# An antibody Fv against a clostridial DUF192 protein

The starting design was an antibody Fv modelled across the strands and loops of a DUF192 domain-containing protein from Clostridia.

Starting design: VH: EVQLVQSGAEVKKPGASVKVSCKASGYIFLLFRMYWVRQAPGQGLEWIGEIDPLAGTTNFNEKFKSRATLTVDTSTSTAYLELSSLRSEDTAVYYCARGTNAAYWGQGTLVTVSS VL: DIQMTQSPSSLSASVGDRVTITCKASQNVYPFLAWFQQKPGKAPKGLIYSATFLLSGVPSRFSGSGSGTDFTLTISSLQPEDFATYYCQQDNRDHLTFGQGTKVEIK

Target: MRVLNCKNNQVLVTNLRIANTFFKRLKGLMGEKSLTEGEGLLIIPCNFIHTFFMRFPIGAVFLDNKDYVVKTMEIKPFRISSVVYKAIKVLELPGGVIRKGLVQEGDRLIFIED

Structure prediction before any mutation:
Amino acid sequence: MRVLNCKNNQVLVTNLRIANTFFKRLKGLMGEKSLTEGEGLLIIPCNFIHTFFMRFPIGAVFLDNKDYVVKTMEIKPFRISSVVYKAIKVLELPGGVIRKGLVQEGDRLIFIED
Amino acid sequence: EVQLVQSGAEVKKPGASVKVSCKASGYIFLLFRMYWVRQAPGQGLEWIGEIDPLAGTTNFNEKFKSRATLTVDTSTSTAYLELSSLRSEDTAVYYCARGTNAAYWGQGTLVTVSS
Amino acid sequence: DIQMTQSPSSLSASVGDRVTITCKASQNVYPFLAWFQQKPGKAPKGLIYSATFLLSGVPSRFSGSGSGTDFTLTISSLQPEDFATYYCQQDNRDHLTFGQGTKVEIK
Repeated sequence: MRVLNCKNNQVLVTNLRIANTFFKRLKGLMGEKSLTEGEGLLIIPCNFIHTFFMRFPIGAVFLDNKDYVVKTMEIKPFRISSVVYKAIKVLELPGGVIRKGLVQEGDRLIFIED
Repeated sequence: EVQLVQSGAEVKKPGASVKVSCKASGYIFLLFRMYWVRQAPGQGLEWIGEIDPLAGTTNFNEKFKSRATLTVDTSTSTAYLELSSLRSEDTAVYYCARGTNAAYWGQGTLVTVSS
Repeated sequence: DIQMTQSPSSLSASVGDRVTITCKASQNVYPFLAWFQQKPGKAPKGLIYSATFLLSGVPSRFSGSGSGTDFTLTISSLQPEDFATYYCQQDNRDHLTFGQGTKVEIK
């Protein structure tokens, strides 16, 4: 599954992983060595995140029920985010994606099966 | 393979209600919104509303807001449209469609309202 | 609500012709515009999403363009299987709306 930013159809993720069960959501990216370019993790349902026991920073993208980006943050290991009231899912991207301006608040994402 | 399979055709009298089902398979049901669209004979497409199966939140065309109810059963990956106070002008084919890219549509459900 | 106006309402063309269908929104909807094809007795089929994104399995003779309020679906070389009605659709934030449709008939 791919994730595109509808802004100029930019590809954010070529290989999306999905955490949609209690244990997958609890685990997240804990213990993994990195996220590489083209990787991403979607956590559903989700409106806040933690990075405890993570080994690398991430870009977190908080999405509403129409896949609009309501919040973005670069977050270091061993942190916890505030609750993002409008968010129902979170896309976790490699660190630096948000800083490079590839996704920002107000953008809309699209999820596409290959 | 992504599929949306709708319930069978219905014949109703004016004033009755109808409930159309849409069973989804081949994808993560909670990831995508479900649209409901209808098409009267010889007419164009008309959006009724949408539901986010994750949050249960709905959004409606104002024309239908007072008469339409959208629900989901996440355990069976099934969406439902209920339309009440039926009139003859509600005679149409009713479609479910998976939202965002709308690449997948159900086969349609003919609802005929006649006295 | 955002009104979507398609033109023409119908057209006739020969196999191999270049066909252009336009869609005008009552306000800026870019890039949240999609194009659909519907053949008689069938459910609609997605062609273009986000104004220019060609969906998987859609022939490359289909393309979308436009910005702001003005959008175009182009069929570069019309084929017999392209006989259908085409709809534009906007999905910018609130309420989803469709154009009236454009019926394409093959001569």

Heavy-chain Leu31, Phe32 and Leu54 covered hydrophobic target residues, including Met1, Ile88 and Phe111. Heavy-chain Glu50, heavy-chain Arg98 and light-chain Asp91 formed salt bridges with target Lys66, Glu113 and Arg108, respectively. Numbering is sequential along each chain.

All structures and statements about binding came from computation, not measurement. Each variant was built on, and compared with, the baseline, meaning the best design so far.

## Heavy-chain leucine 31 to proline and glutamate 50 to alanine

Predicted affinity decreased sharply, and no reliable pose emerged. In CDR-H1, Leu31 had touched target Met1, Leu42 and Phe111, while Glu50 in CDR-H2 had paired with target Lys66. Proline restricts the backbone and alanine has no charge, so either could have been responsible.

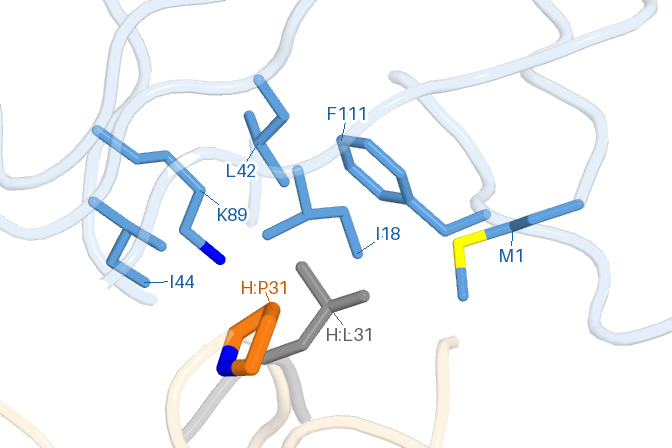
Heavy-chain leucine 31 (gray) to proline (orange), with target Met1, Leu42 and Phe111 (blue). These views use one predicted model apiece and draw its polar contacts as dashes; the text goes by what most predictions agree on, which may be fewer bonds.

## Heavy-chain leucine 54 to methionine, light-chain tyrosine 30 to leucine

The ranking was essentially unchanged, so the baseline stayed. Methionine in CDR-H2 covered target Ile44, Pro45 and Ile88 as leucine had, suggesting that this patch accepted either hydrophobic side chain. Neither residue at light-chain position 30 made steady contact.

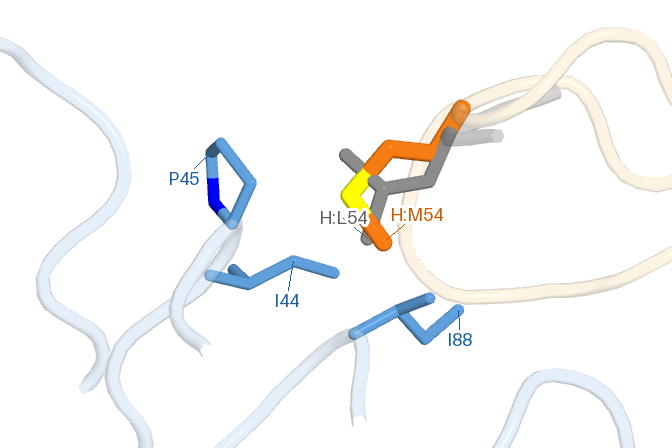
Heavy-chain leucine 54 to methionine, with target Ile44, Pro45 and Ile88.

## Light-chain tyrosine 49 to aspartate and aspartate 94 to proline

This variant ranked lower. Framework position 49 still met target Ile110, but now with a charge, probably a poor match for a hydrophobic surface. In CDR-L3, both position 94 and neighbouring Arg93 lost their backbone hydrogen bonds to target Lys66.

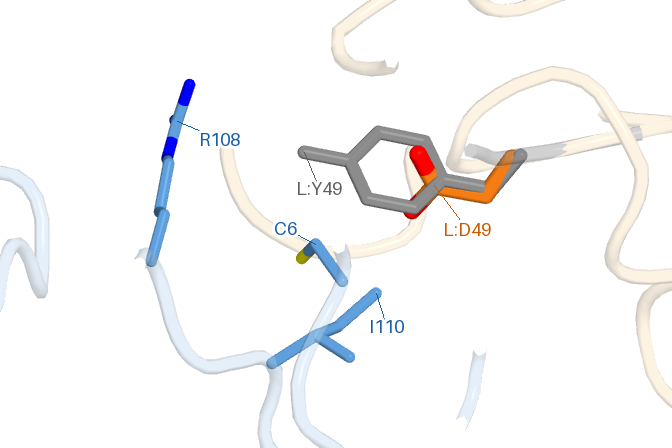
Light-chain tyrosine 49 to aspartate, with target Cys6, Arg108 and Ile110.

## Heavy-chain leucine 31 to threonine, light-chain arginine 93 to valine

The pair ranked far lower and could not be placed reliably. Threonine offered less hydrophobic surface than leucine. Arg93 in CDR-L3 had bonded to target Lys66 and Tyr68 through its backbone, an arrangement that branched valine may have disturbed.

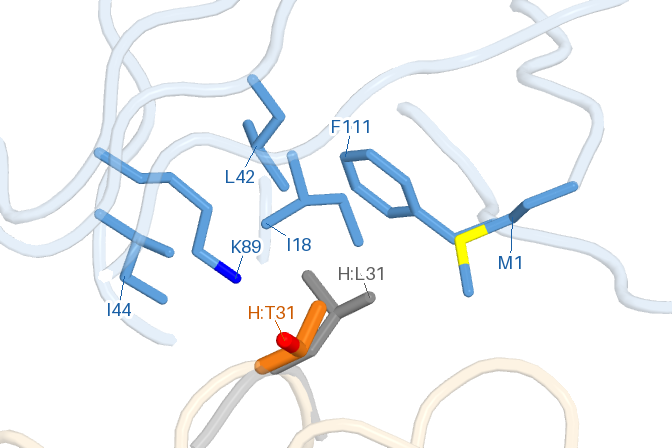
Heavy-chain leucine 31 to threonine, with target Met1, Leu42 and Phe111.

## Heavy-chain aspartate 52 to tyrosine, light-chain arginine 93 to tryptophan

Predicted affinity decreased. Tyrosine in CDR-H2 kept aspartate's contact with target Asn65. Tryptophan lay against target Lys66, Tyr68 and Arg108 but lacked arginine's backbone hydrogen bonds, and CDR-H1 lost touch with target Phe111. New light-chain contacts elsewhere apparently did not compensate.

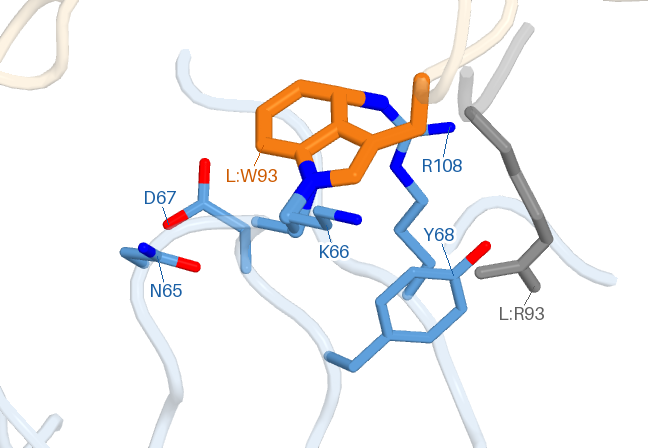
Light-chain arginine 93 to tryptophan, with target Lys66, Tyr68 and Arg108, the old binder superimposed on the new pose.

## Heavy-chain arginine 98 to isoleucine, light-chain arginine 93 to glutamine

A large decrease in predicted affinity followed, leaving the pose uncertain. Isoleucine could not reproduce the CDR-H3 salt bridge to target Glu113, and glutamine altered a residue that had rested on target Tyr68. Their effects could not be separated.

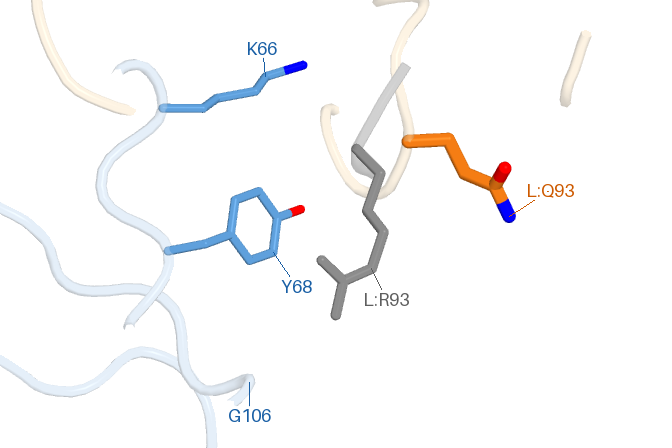
Light-chain arginine 93 to glutamine, with target Lys66 and Tyr68.

## Light-chain proline 31 to glycine and phenylalanine 32 to leucine

Predicted affinity increased, and both CDR-L1 replacements entered the baseline. Proline had only rested against target Cys6, whereas glycine, which is flexible and has a backbone NH, formed a backbone-to-backbone hydrogen bond with it. Leucine kept phenylalanine's contacts with target Cys6 and Arg108 and added Ile110. Together these gains seemed to outweigh losses elsewhere.

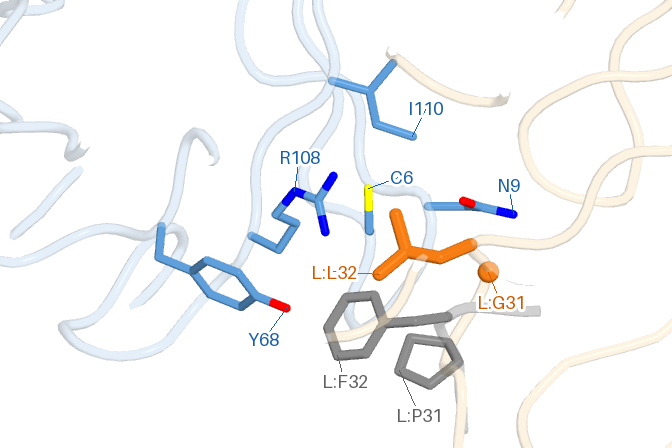
Light-chain proline 31 to glycine and phenylalanine 32 to leucine, with target Cys6, Arg108 and Ile110.

## Heavy-chain phenylalanine 32 to tyrosine, light-chain asparagine 92 to threonine

This variant ranked about level with the baseline and was not kept. Tyrosine in CDR-H1 stayed against target Phe111 and added a hydrogen bond to its backbone. Threonine in CDR-L3 gave up asparagine's bond to target Tyr68, so gain and loss may have cancelled.

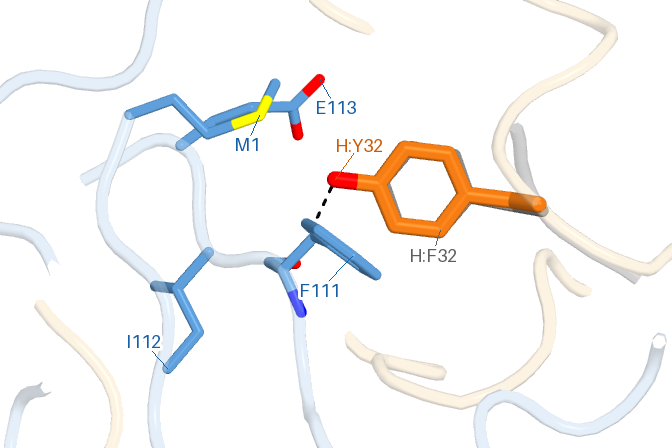
Heavy-chain phenylalanine 32 to tyrosine, with target Met1, Phe111 and Glu113.

## Heavy-chain glutamate 50 to glutamine, light-chain tyrosine 30 to phenylalanine

These replacements decreased predicted affinity. Glutamine, similar in size to glutamate but neutral, lost the salt bridge to target Lys66. Without its hydroxyl, the CDR-L1 ring left target Lys7 and only grazed Cys6. Either loss could have mattered.

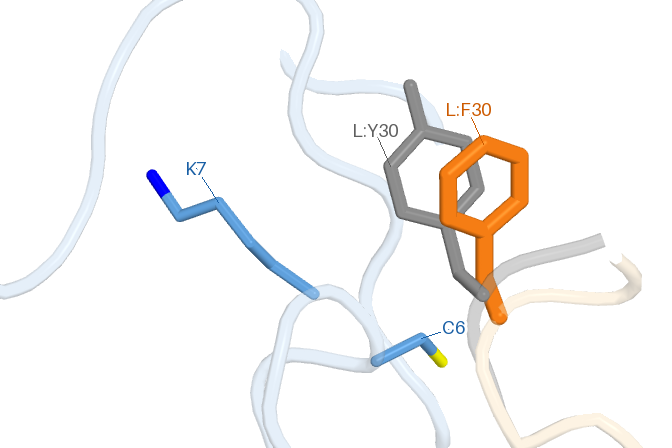
Light-chain tyrosine 30 to phenylalanine, with target Cys6 and Lys7.

## Heavy-chain threonine 100 to methionine, light-chain leucine 32 to aspartate

The design ranked lower. Methionine in CDR-H3 kept the contact with target Ile110 and also reached Asp67. Aspartate traded leucine's packing against target Cys6, Arg108 and Ile110 for a salt bridge to Arg108, which may have been worth less than hydrophobic cover.

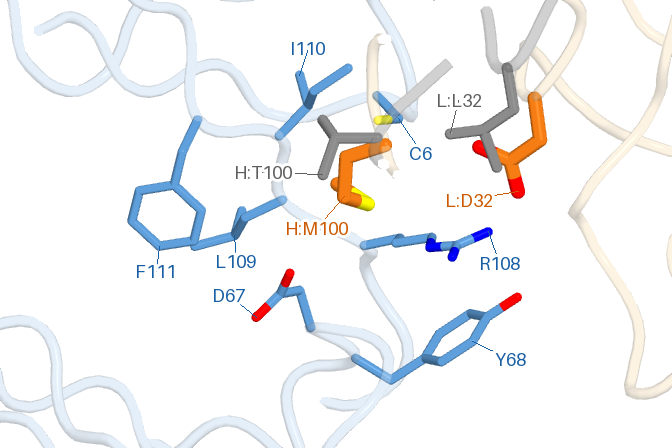
Light-chain leucine 32 to aspartate and heavy-chain threonine 100 to methionine, with target Asp67, Arg108 and Ile110.

## Heavy-chain glycine 26 to tyrosine and phenylalanine 32 to arginine

Predicted affinity decreased with this CDR-H1 pair, which the contacts did not explain. Arginine stayed against target Phe111, bonded to its backbone and paired with target Glu113. Tyrosine found no steady partner where glycine had brushed Glu113.

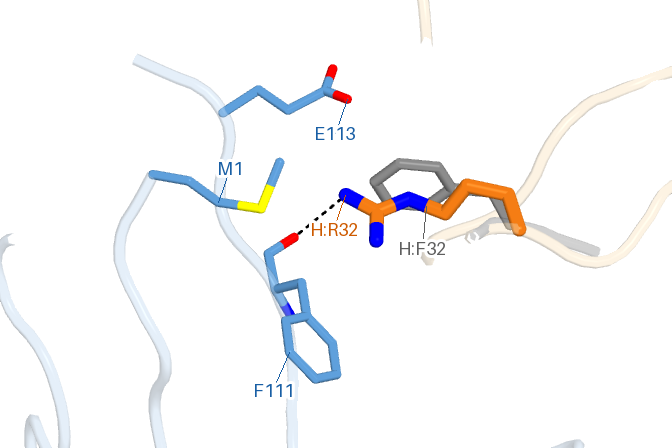
Heavy-chain phenylalanine 32 to arginine, with target Phe111 and Glu113.

## Light-chain glycine 31 to asparagine and asparagine 92 to threonine

This variant ranked higher and became the baseline. Asn31 bonded to the target Cys6 backbone through its side chain and also reached target Asn9. Thr92 exchanged the bond to target Tyr68 for a backbone bond to Lys66, while light-chain Arg93 gained a salt bridge to target Asp64. Thr92 had earlier belonged to a neutral pair, hinting at a contribution from Asn31 without isolating it.

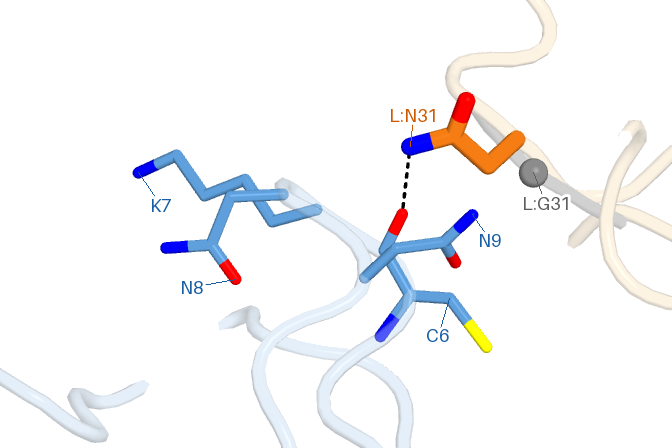
Light-chain glycine 31 to asparagine, with target Cys6 and Asn9.

## Heavy-chain leucine 31 to phenylalanine, light-chain asparagine 31 to leucine

The result was a decrease in predicted affinity. Phenylalanine kept the old contacts and added target Ile44 and Lys89. The light-chain leucine, however, lost the bond to target Cys6 and touched only Asn8. Broader packing may not have repaid the missing polar contact.

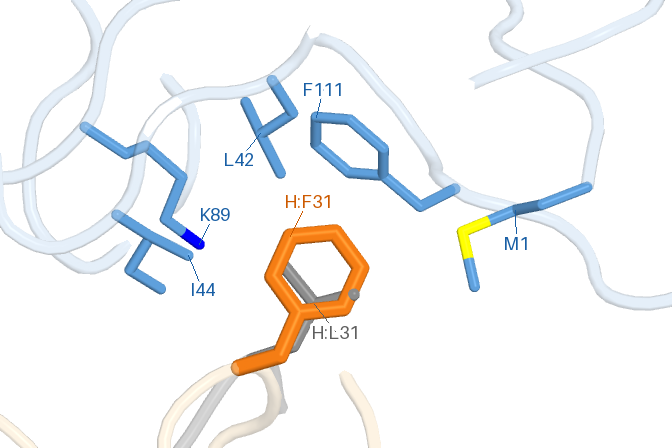
Heavy-chain leucine 31 to phenylalanine, with target Leu42, Ile44, Lys89 and Phe111.

## Heavy-chain leucine 31 to tryptophan, light-chain arginine 93 to leucine

This combination ranked much lower, with no dependable pose. Tryptophan may have been too bulky for the patch around target Leu42, and leucine could not replace arginine's salt bridge to target Asp64.

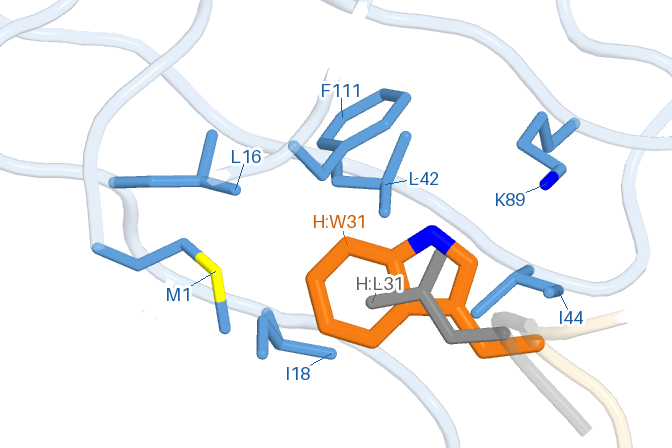
Heavy-chain leucine 31 to tryptophan, with target Met1, Leu42 and Phe111.

## Light-chain tyrosine 49 to aspartate and phenylalanine 53 to tyrosine

Predicted affinity decreased. Tyr49 had bonded to target Arg2 and touched Ile112, whereas aspartate merely skimmed Ile110. Tyr53 in CDR-L2 took over both partners, but light-chain contacts with target Asn9 were lost. Both variants carrying Asp49 ranked lower, suggesting that the ring suited this site better.

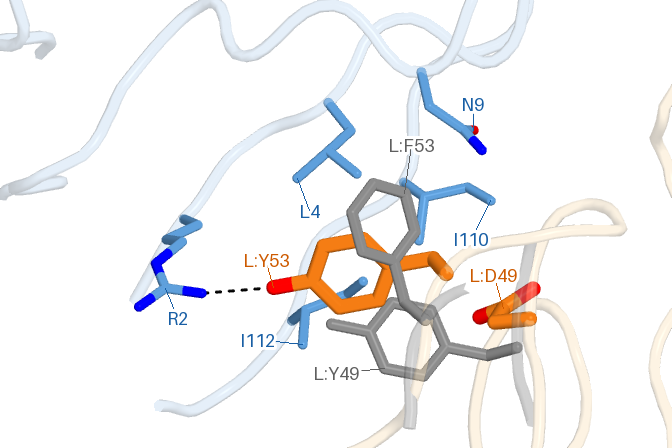
Light-chain tyrosine 49 to aspartate and phenylalanine 53 to tyrosine, with target Arg2, Asn9 and Ile112.

## Heavy-chain tyrosine 27 to leucine, light-chain aspartate 91 to glutamine

The variant ranked below the baseline. In CDR-H1, tyrosine had hardly touched the target, and leucine gained a backbone bond to target Asn20. Glutamine in CDR-L3 kept a backbone bond to target Arg108 but lost the salt bridges to Lys66 and Arg108, the likelier cause.

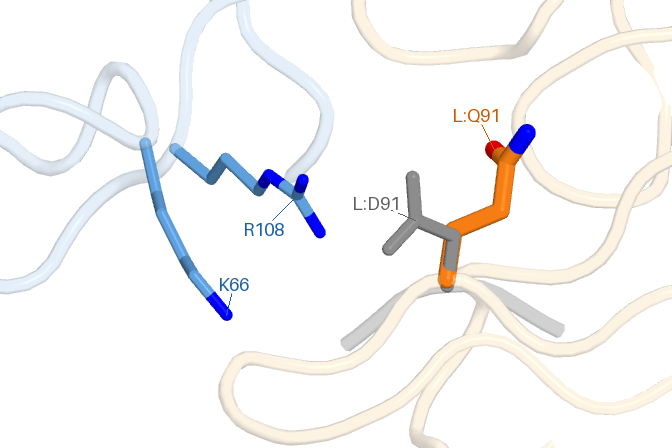
Light-chain aspartate 91 to glutamine, with target Lys66 and Arg108.

## Heavy-chain phenylalanine 32 to tyrosine and asparagine 101 to glutamine

Predicted affinity increased, and both replacements were kept. Tyrosine retained the ring contact with target Phe111 and hydrogen-bonded to both its backbone and target Glu113. The Glu113 bond, absent from the earlier Tyr32 variant, may have helped. Gln101 in CDR-H3 lightly touched target Cys6 and Ile110, where asparagine had no steady contact, so it too may have contributed.

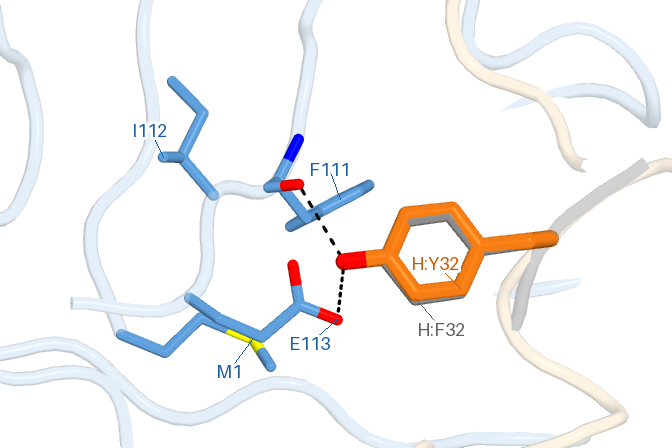
Heavy-chain phenylalanine 32 to tyrosine, with target Met1, Phe111 and Glu113.

## The final design and what the predictions favored

The best design ranked far higher than the start and had a confidently predicted interface. It carried heavy-chain Tyr32 and Gln101 with light-chain Asn31, Leu32 and Thr92.

Final design: VH: EVQLVQSGAEVKKPGASVKVSCKASGYIFLLYRMYWVRQAPGQGLEWIGEIDPLAGTTNFNEKFKSRATLTVDTSTSTAYLELSSLRSEDTAVYYCARGTQAAYWGQGTLVTVSS VL: DIQMTQSPSSLSASVGDRVTITCKASQNVYNLLAWFQQKPGKAPKGLIYSATFLLSGVPSRFSGSGSGTDFTLTISSLQPEDFATYYCQQDTRDHLTFGQGTKVEIK

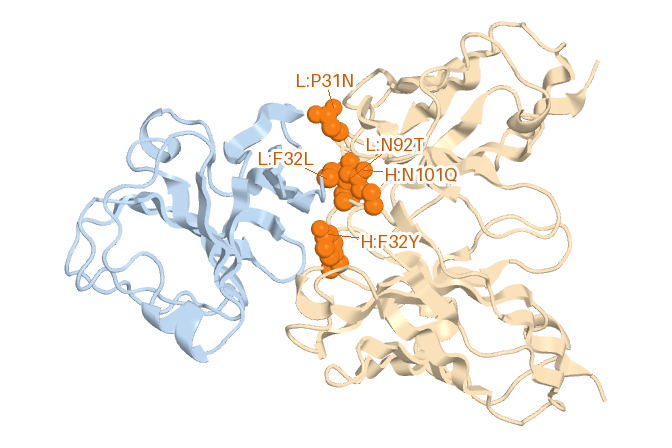
The final complex, with the target pale blue, the binder pale orange and the changed side chains as orange spheres.

Because replacements came in pairs, preferences at single positions remained inferences. The predictions favored medium-sized hydrophobic side chains at three sites: heavy-chain Leu31 on target Met1 and Phe111, leucine or methionine at heavy-chain 54 on target Pro45 and Ile88, and light-chain Leu32 beside target Cys6. They also favored hydrogen bonds to the target's backbone, from heavy-chain Tyr32 to Phe111 and from light-chain Asn31 to Cys6 and Lys7.

The favored designs matched the target's charges as well. Heavy-chain Glu50 and light-chain Asp91 faced the basic patch of target Lys66 and Arg108, while heavy-chain Arg98 and light-chain Arg93 paired with target Glu113 and Asp64, respectively. The predictions argued against removing these charges, replacing heavy-chain Leu31, or placing aspartate at light-chain 32 or 49, beside hydrophobic target Ile110.